The binder covers a patch of a glyoxalase from Hyphomicrobiales where strands meet loops, offering exposed backbone, nonpolar side chains and charged groups. The binder is a 90-residue minibinder. Nothing here has been tested at the bench: the structures and all changes in binding are computed.

Target sequence: MSKLRHVALIVSDPEASAAFYEKAFGMTRCGTARRGIYMTDGMMNLALLKKEGEKERLGVFHFGMWVEDLDKAEKAIQGAGGSYLTGRPTSPNSFYEAKYRDPDGIVFDVTHTGWAGAKQ

Starting binder sequence: MKIEEKGDGYRVILEKNEKGEYVEVLYDDDGNVVSKFVYKSLKEMRNYLKEEIANILKYKDEGEIVKEHLKHFKLHLKVFEAYRKATGEN

Here is the predicted structure of the unmutated complex.
Amino acid sequence: MSKLRHVALIVSDPEASAAFYEKAFGMTRCGTARRGIYMTDGMMNLALLKKEGEKERLGVFHFGMWVEDLDKAEKAIQGAGGSYLTGRPTSPNSFYEAKYRDPDGIVFDVTHTGWAGAKQ
Amino acid sequence: MKIEEKGDGYRVILEKNEKGEYVEVLYDDDGNVVSKFVYKSLKEMRNYLKEEIANILKYKDEGEIVKEHLKHFKLHLKVFEAYRKATGEN
């Protein structure tokens, strides 16, 4: 089983953005990231990440898939024309948001542990 | 033995646990855990890092998400080499 559970945005001010999503949609804060704030609607994690450097653009940054089984997901991605990029966990006690590419080269995250506030 | 390395807004700690496993935890500047990797041996860790650099080089021009991962990767390499030198382990 796999579910879309994570979207990351690059924003100018994570606190201001969090207030916007709280006021407009009733989203709640559910954690912190290195450069921002995790929000949730009870189903999804929305990460609001502060822009770093002149080259990084405001906008949708990436998304993430929750998967029940990492090995099965990798085989399915590769069988469908995607590819492994980096970060595959090395054991059941390891975790990382492993990076893969779709056939257009769009990078996305895959994890079996999920994201803060998101439903598994 | 616990070995720590820092750089680019991250820090990483590598230590051997009581089961003899090598546990590596990467933290950001705010103390959040970004990753945890558990290896059965330093040879396993070396092989993993070698495979990862080969994969990254295929896609080195892939924008900001790859760029951030490269910061993590530099620290993974640094802590591995520092651990080997400090302990004399292979």

At the outset, the binder's fourth strand lies along a target loop that includes Thr90 and Phe95, while its two helices cover target residues including Leu85, Thr86, Lys99 and Arg101. Each candidate carries one mutation and is compared with the reference, the best design so far.

What does p.Gly63Tyr do in the loop between the binder's helices?

Result: Predicted binding is improved, and this candidate becomes the reference. Glycine makes no steady contact, whereas tyrosine rests against target Leu85, Arg101, Gly105 and Val107 and hydrogen-bonds to Arg101 and the Gly105 backbone. A broad ring with a polar tip seems to suit this mixed surface.

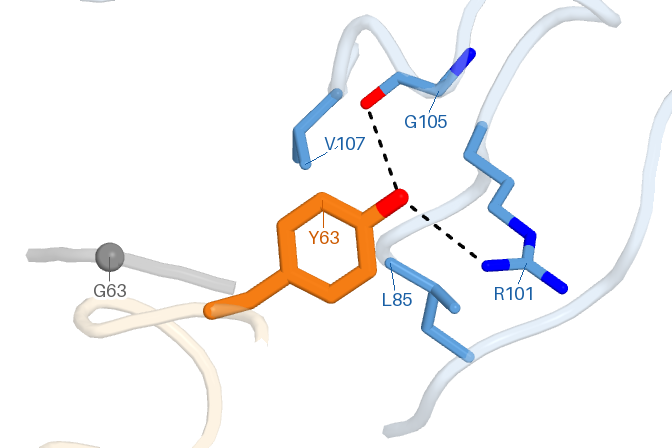
Binder p.Gly63Tyr is shown near target Leu85, Arg101, Gly105 and Val107, with the old residue gray, the new one orange and target residues blue. Dashes in these pictures mark polar contacts in a single prediction; a bond that most other predictions lack is treated as absent in the text.

How does p.Tyr59Gln, in the binder's first helix, fare?

Result: It is predicted to impair binding and is dropped. Glutamine still touches target Leu85 and hydrogen-bonds to Arg101, but the ring's packing against that arginine is gone. Binder Tyr63 also loses its contacts with both residues, suggesting that the tyrosines work together.

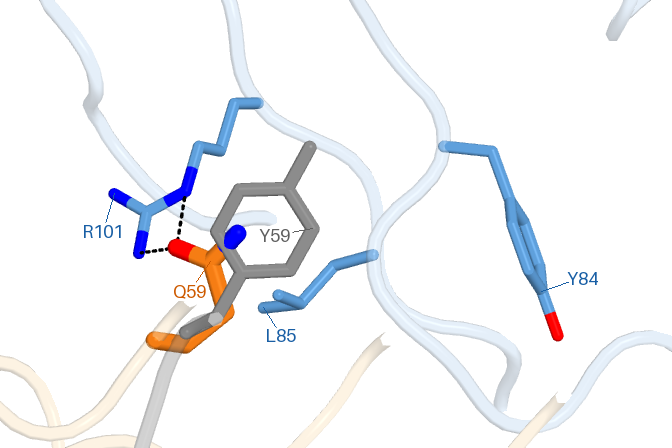
Binder p.Tyr59Gln is shown with target Tyr84, Leu85 and Arg101.

What happens with p.Tyr48Ile, earlier in the same helix?

Result: Predicted binding is reduced, so Tyr48 stays. The tyrosine lies against target Arg88 and Thr90 and hydrogen-bonds to the Arg88 backbone. Isoleucine, shorter and without a polar group, keeps only the Thr90 contact.

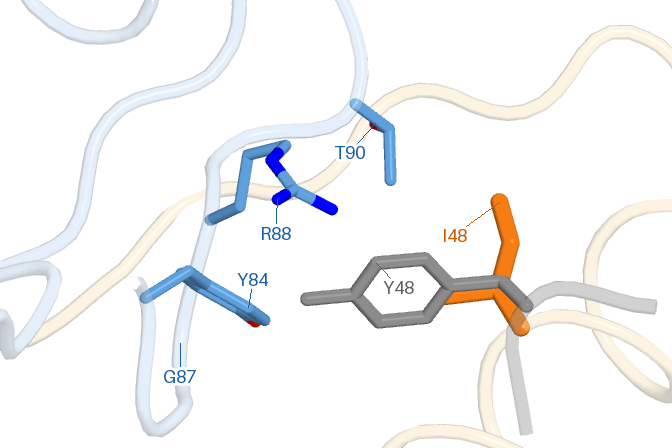
Binder p.Tyr48Ile is shown with target Tyr84, Gly87, Arg88 and Thr90.

How does p.Tyr48His compare with the reference?

Result: This mutation is computed to be unfavorable and is set aside. Histidine has a ring and can form hydrogen bonds, yet it too touches only target Thr90. It probably lacks the reach to engage Arg88.

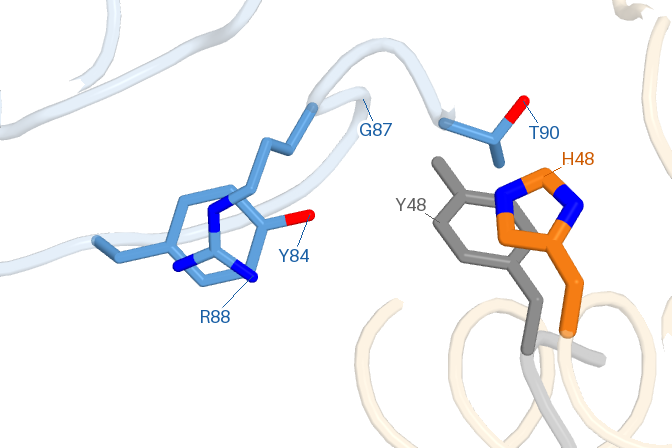
Binder p.Tyr48His is shown with target Tyr84, Gly87, Arg88 and Thr90.

And what of p.Tyr48Asp?

Result: Aspartate is predicted to be harmful, and the reference stands. Despite its negative charge, it forms no salt bridge with target Arg88 and meets only Thr90. Every replacement here loses Arg88, which points to tyrosine's length and hydroxyl as the useful features.

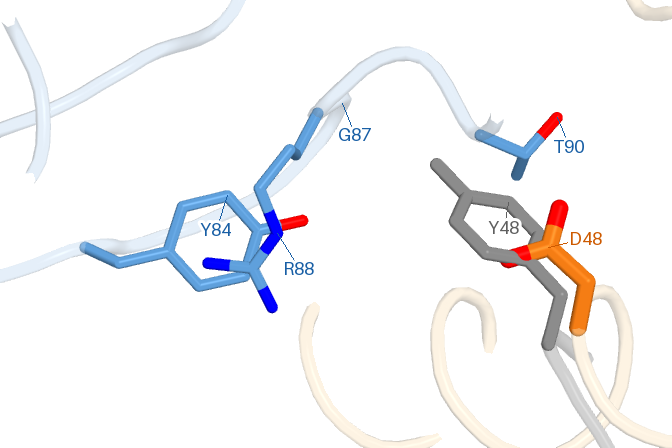
Binder p.Tyr48Asp is shown with target Tyr84, Gly87, Arg88 and Thr90.

What follows from p.Tyr63Ile, back in the loop between the helices?

Result: Predicted binding is reduced, and Tyr63 is retained. Isoleucine still nestles against target Leu85, Arg101 and Val107, but it loses touch with Gly105 and cannot make the hydroxyl's hydrogen bonds. Nonpolar bulk alone appears to do only part of the job.

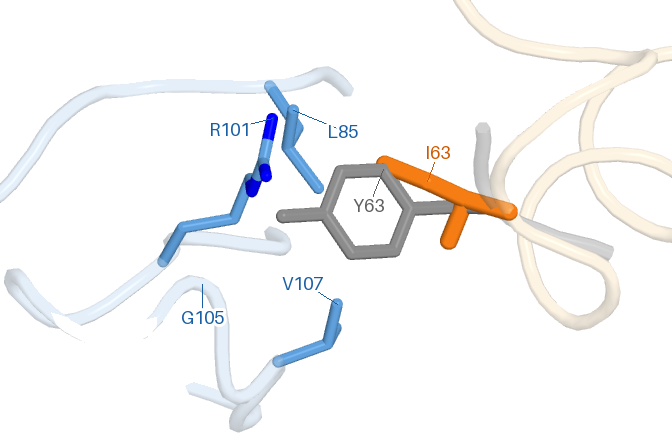
Binder p.Tyr63Ile is shown with target Leu85, Arg101, Gly105 and Val107.

What is the effect of p.His69Asp in the binder's second helix?

Result: The mutation is computed to be favorable and joins Tyr63 in the reference. Histidine hydrogen-bonds to target Thr86 and lies against Thr86 and Tyr96. Aspartate stays beside Thr86, hydrogen-bonds to Tyr96 and forms a salt bridge with Lys99. Pairing with that positive charge plausibly outweighs what is lost, including binder Glu62's salt bridge to target Arg101.

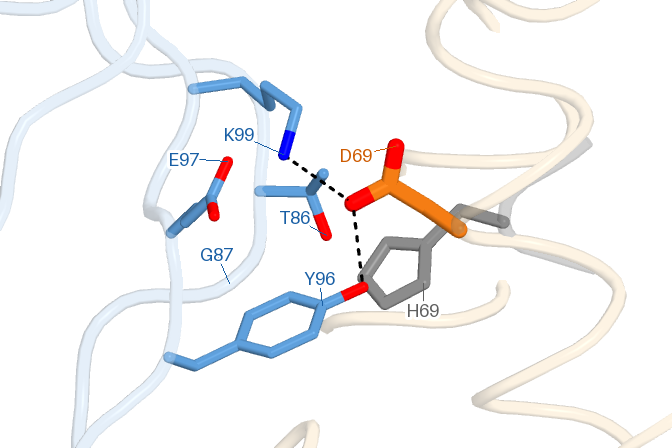
Binder p.His69Asp is shown with target Thr86, Gly87, Tyr96, Glu97 and Lys99.

How does p.Ser35Thr, in the binder's fourth strand, turn out?

Result: Predicted binding is greatly reduced, so Ser35 stays. Both residues sit against target Tyr96 and no contact is lost elsewhere, leaving the size of the drop unexplained. Threonine's extra methyl may fit poorly here, but that is conjecture.

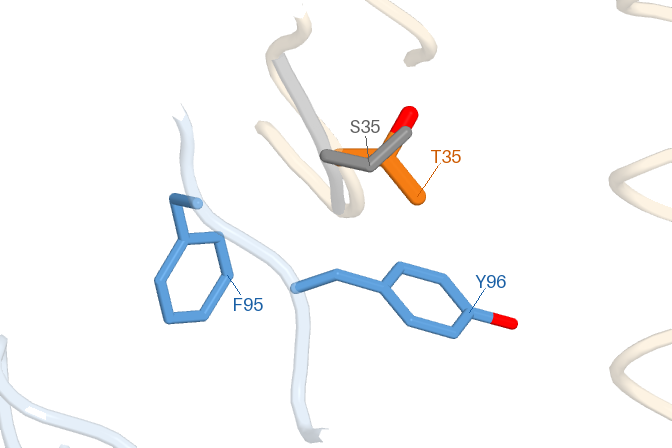
Binder p.Ser35Thr is shown with target Phe95 and Tyr96.

What does reversing a charge in the second helix with p.Lys67Glu do?

Result: Predicted binding is essentially unchanged, and the reference keeps Lys67. The lysine sits near the similarly charged target Lys55. Glutamate removes that pairing but finds no steady partner, so any repulsion is probably minor.

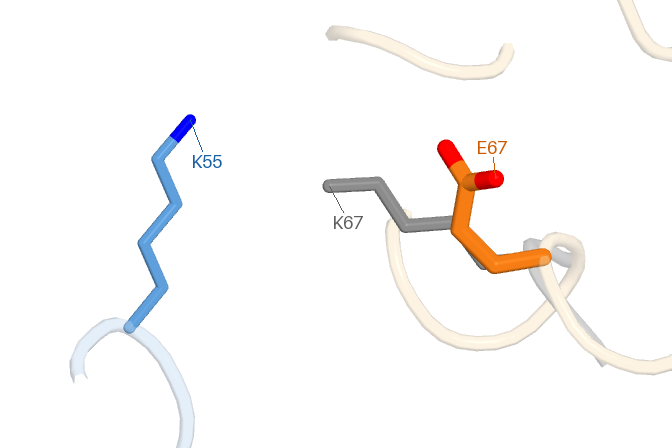
Binder p.Lys67Glu is shown with target Lys55.

How does p.Asp8Gly, in a loop near the binder's start, fare?

Result: It is predicted to be harmless but brings no clear gain and is not adopted. Aspartate and glycine alike only graze target Arg34, so this side chain seems to contribute little.

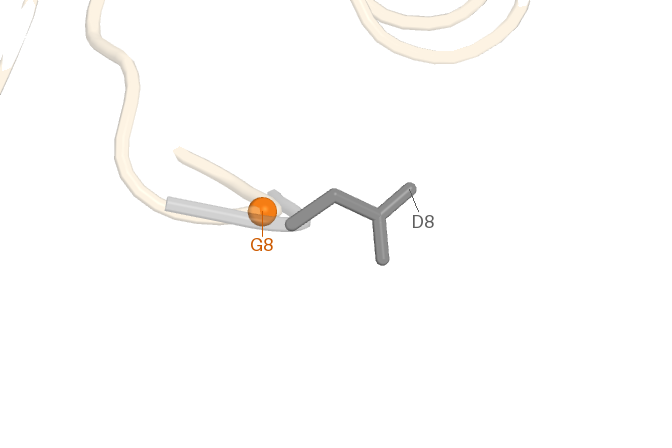
Binder p.Asp8Gly is shown, with no target residue close enough to draw.

What comes of shortening a second-helix side chain with p.Glu68Asp?

Result: The change is computed to be neutral, and Glu68 remains. Either acid forms a salt bridge with target Arg34 while lying near the negative target Glu52. With the charge pattern preserved, length appears to matter little.

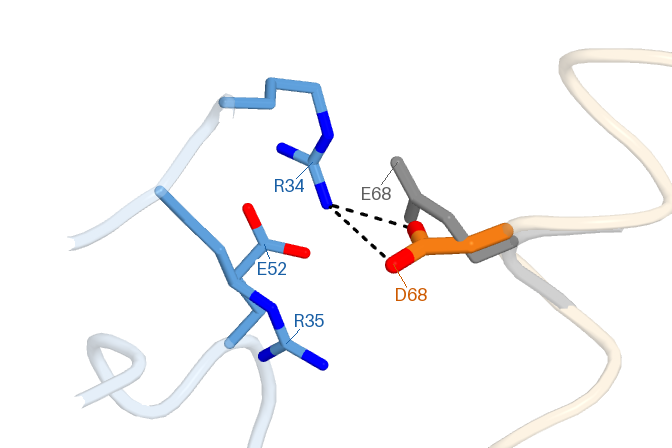
Binder p.Glu68Asp is shown with target Arg34, Arg35 and Glu52.

What does p.Val33Ala do in the loop before the binder's fourth strand?

Result: Alanine is predicted to be helpful and is carried into the reference. Both side chains merely brush target Phe95, and binder Tyr63 loses its hydrogen bond to target Arg101. The contacts do not account for the gain.

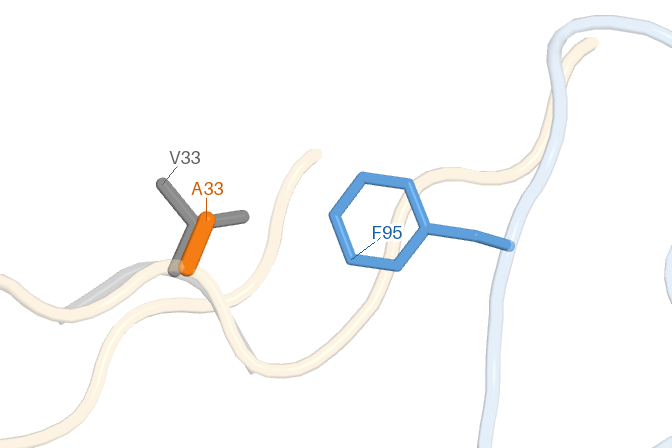
Binder p.Val33Ala is shown with target Phe95.

What happens when p.Tyr59Pro is placed in the first helix?

Result: Proline is predicted to impair binding and is not kept. Tyrosine lies against target Leu85 and Arg101 and, in this reference, hydrogen-bonds to the arginine. Proline makes no steady contact and may also distort the helix. As with glutamine here, binder Tyr63 loses contacts too, this time with target Arg101, Gly105 and Val107.

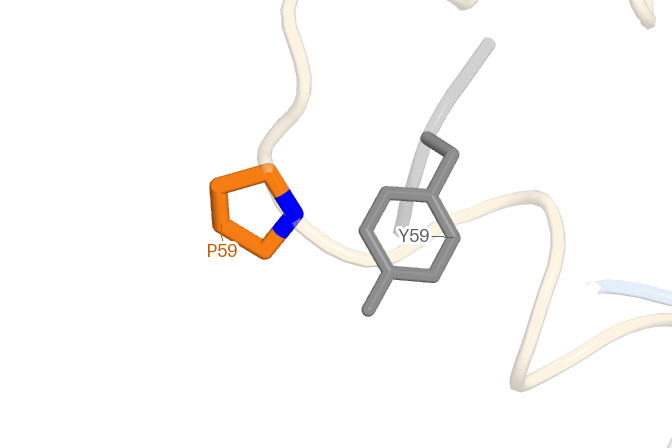
Binder p.Tyr59Pro is shown with the old binder laid onto the new pose and no target residue close enough to draw.

How does p.Ile56Ser, also in the first helix, compare?

Result: Predicted binding stays about level, so the reference keeps Ile56. Isoleucine presses against target Thr86, whereas serine hydrogen-bonds to it. Threonine has both a methyl and a hydroxyl, which may let it accept either partner.

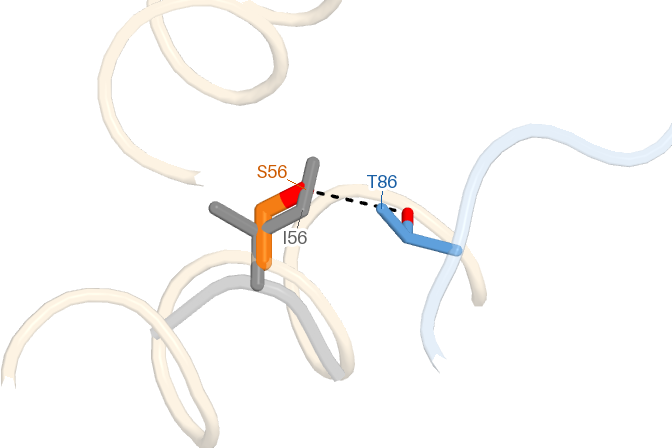
Binder p.Ile56Ser is shown with target Thr86.

What is the outcome of p.Asn32Ser, in the loop before the fourth strand?

Result: The swap is predicted to be harmless, though not helpful, and Asn32 stays. Asparagine hydrogen-bonds to the side chain and backbone of target Thr32, which serine scarcely reaches. Those bonds seem dispensable, perhaps because water can replace them.

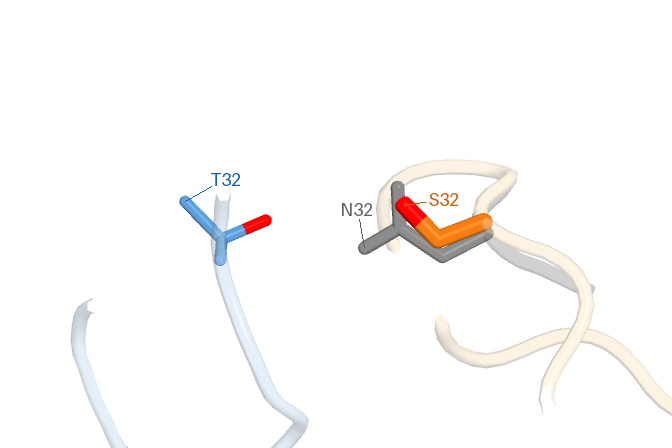
Binder p.Asn32Ser is shown with target Thr32.

What does p.Asp69Asn do in the second helix?

Result: Predicted binding is reduced, and Asp69 is retained. Asparagine preserves the contacts with target Thr86 and Lys99 and the hydrogen bond to Tyr96, but it cannot form the salt bridge. Since the side chains are nearly the same shape, the comparison suggests that the negative charge is what favors aspartate over both asparagine and histidine.

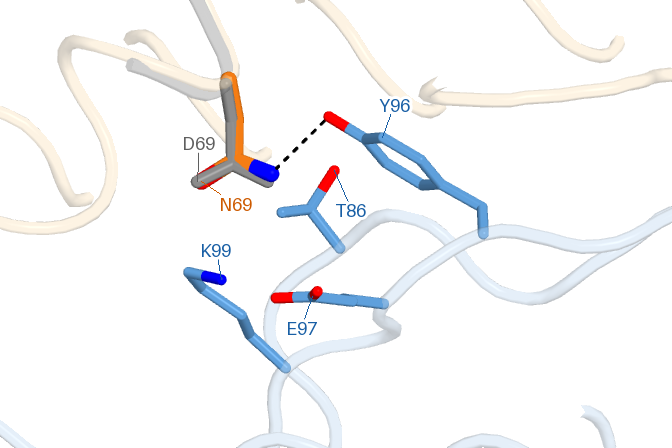
Binder p.Asp69Asn is shown with target Thr86, Tyr96, Glu97 and Lys99.

The best design overall combines p.Gly63Tyr, p.His69Asp and p.Val33Ala. Its predicted binding is greatly improved over the start, and its interface is modelled with confidence.

Final binder sequence: MKIEEKGDGYRVILEKNEKGEYVEVLYDDDGNAVSKFVYKSLKEMRNYLKEEIANILKYKDEYEIVKEDLKHFKLHLKVFEAYRKATGEN

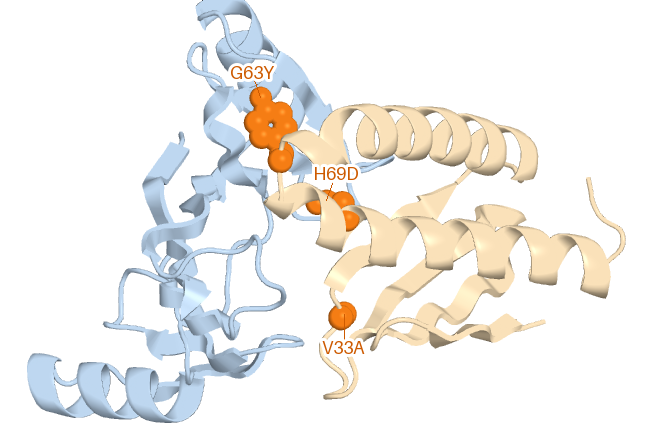
The final complex is shown with the target pale blue, the binder pale orange and side chains that differ from the start as orange spheres.

For this target, the predictions favor tyrosine at binder positions 59 and 63, covering the surface around target Leu85, Arg101 and Val107, and at position 48, reaching the target's Arg88 backbone. They favor an acid at binder position 69, opposite target Lys99, along with serine at 35 and alanine at 33, although the last two preferences are unexplained.

Other modelled contacts persist but are not probed by mutation. Binder Lys36 and Val38 hydrogen-bond through their backbones to the target loop, Phe37 lies against target Pro89, Thr90 and Tyr96, and Ile65 meets target Phe61, Lys99 and Val107. Binder Glu52 hydrogen-bonds to target Tyr84 and Thr86.

Binder positions 8, 32, 56 and 67 tolerate the substitutions tried, and either acid serves at 68, opposite target Arg34. The predictions argue against shrinking the tyrosines at 48, 59 and 63, removing the charge at 69 and, most strongly, placing threonine at 35.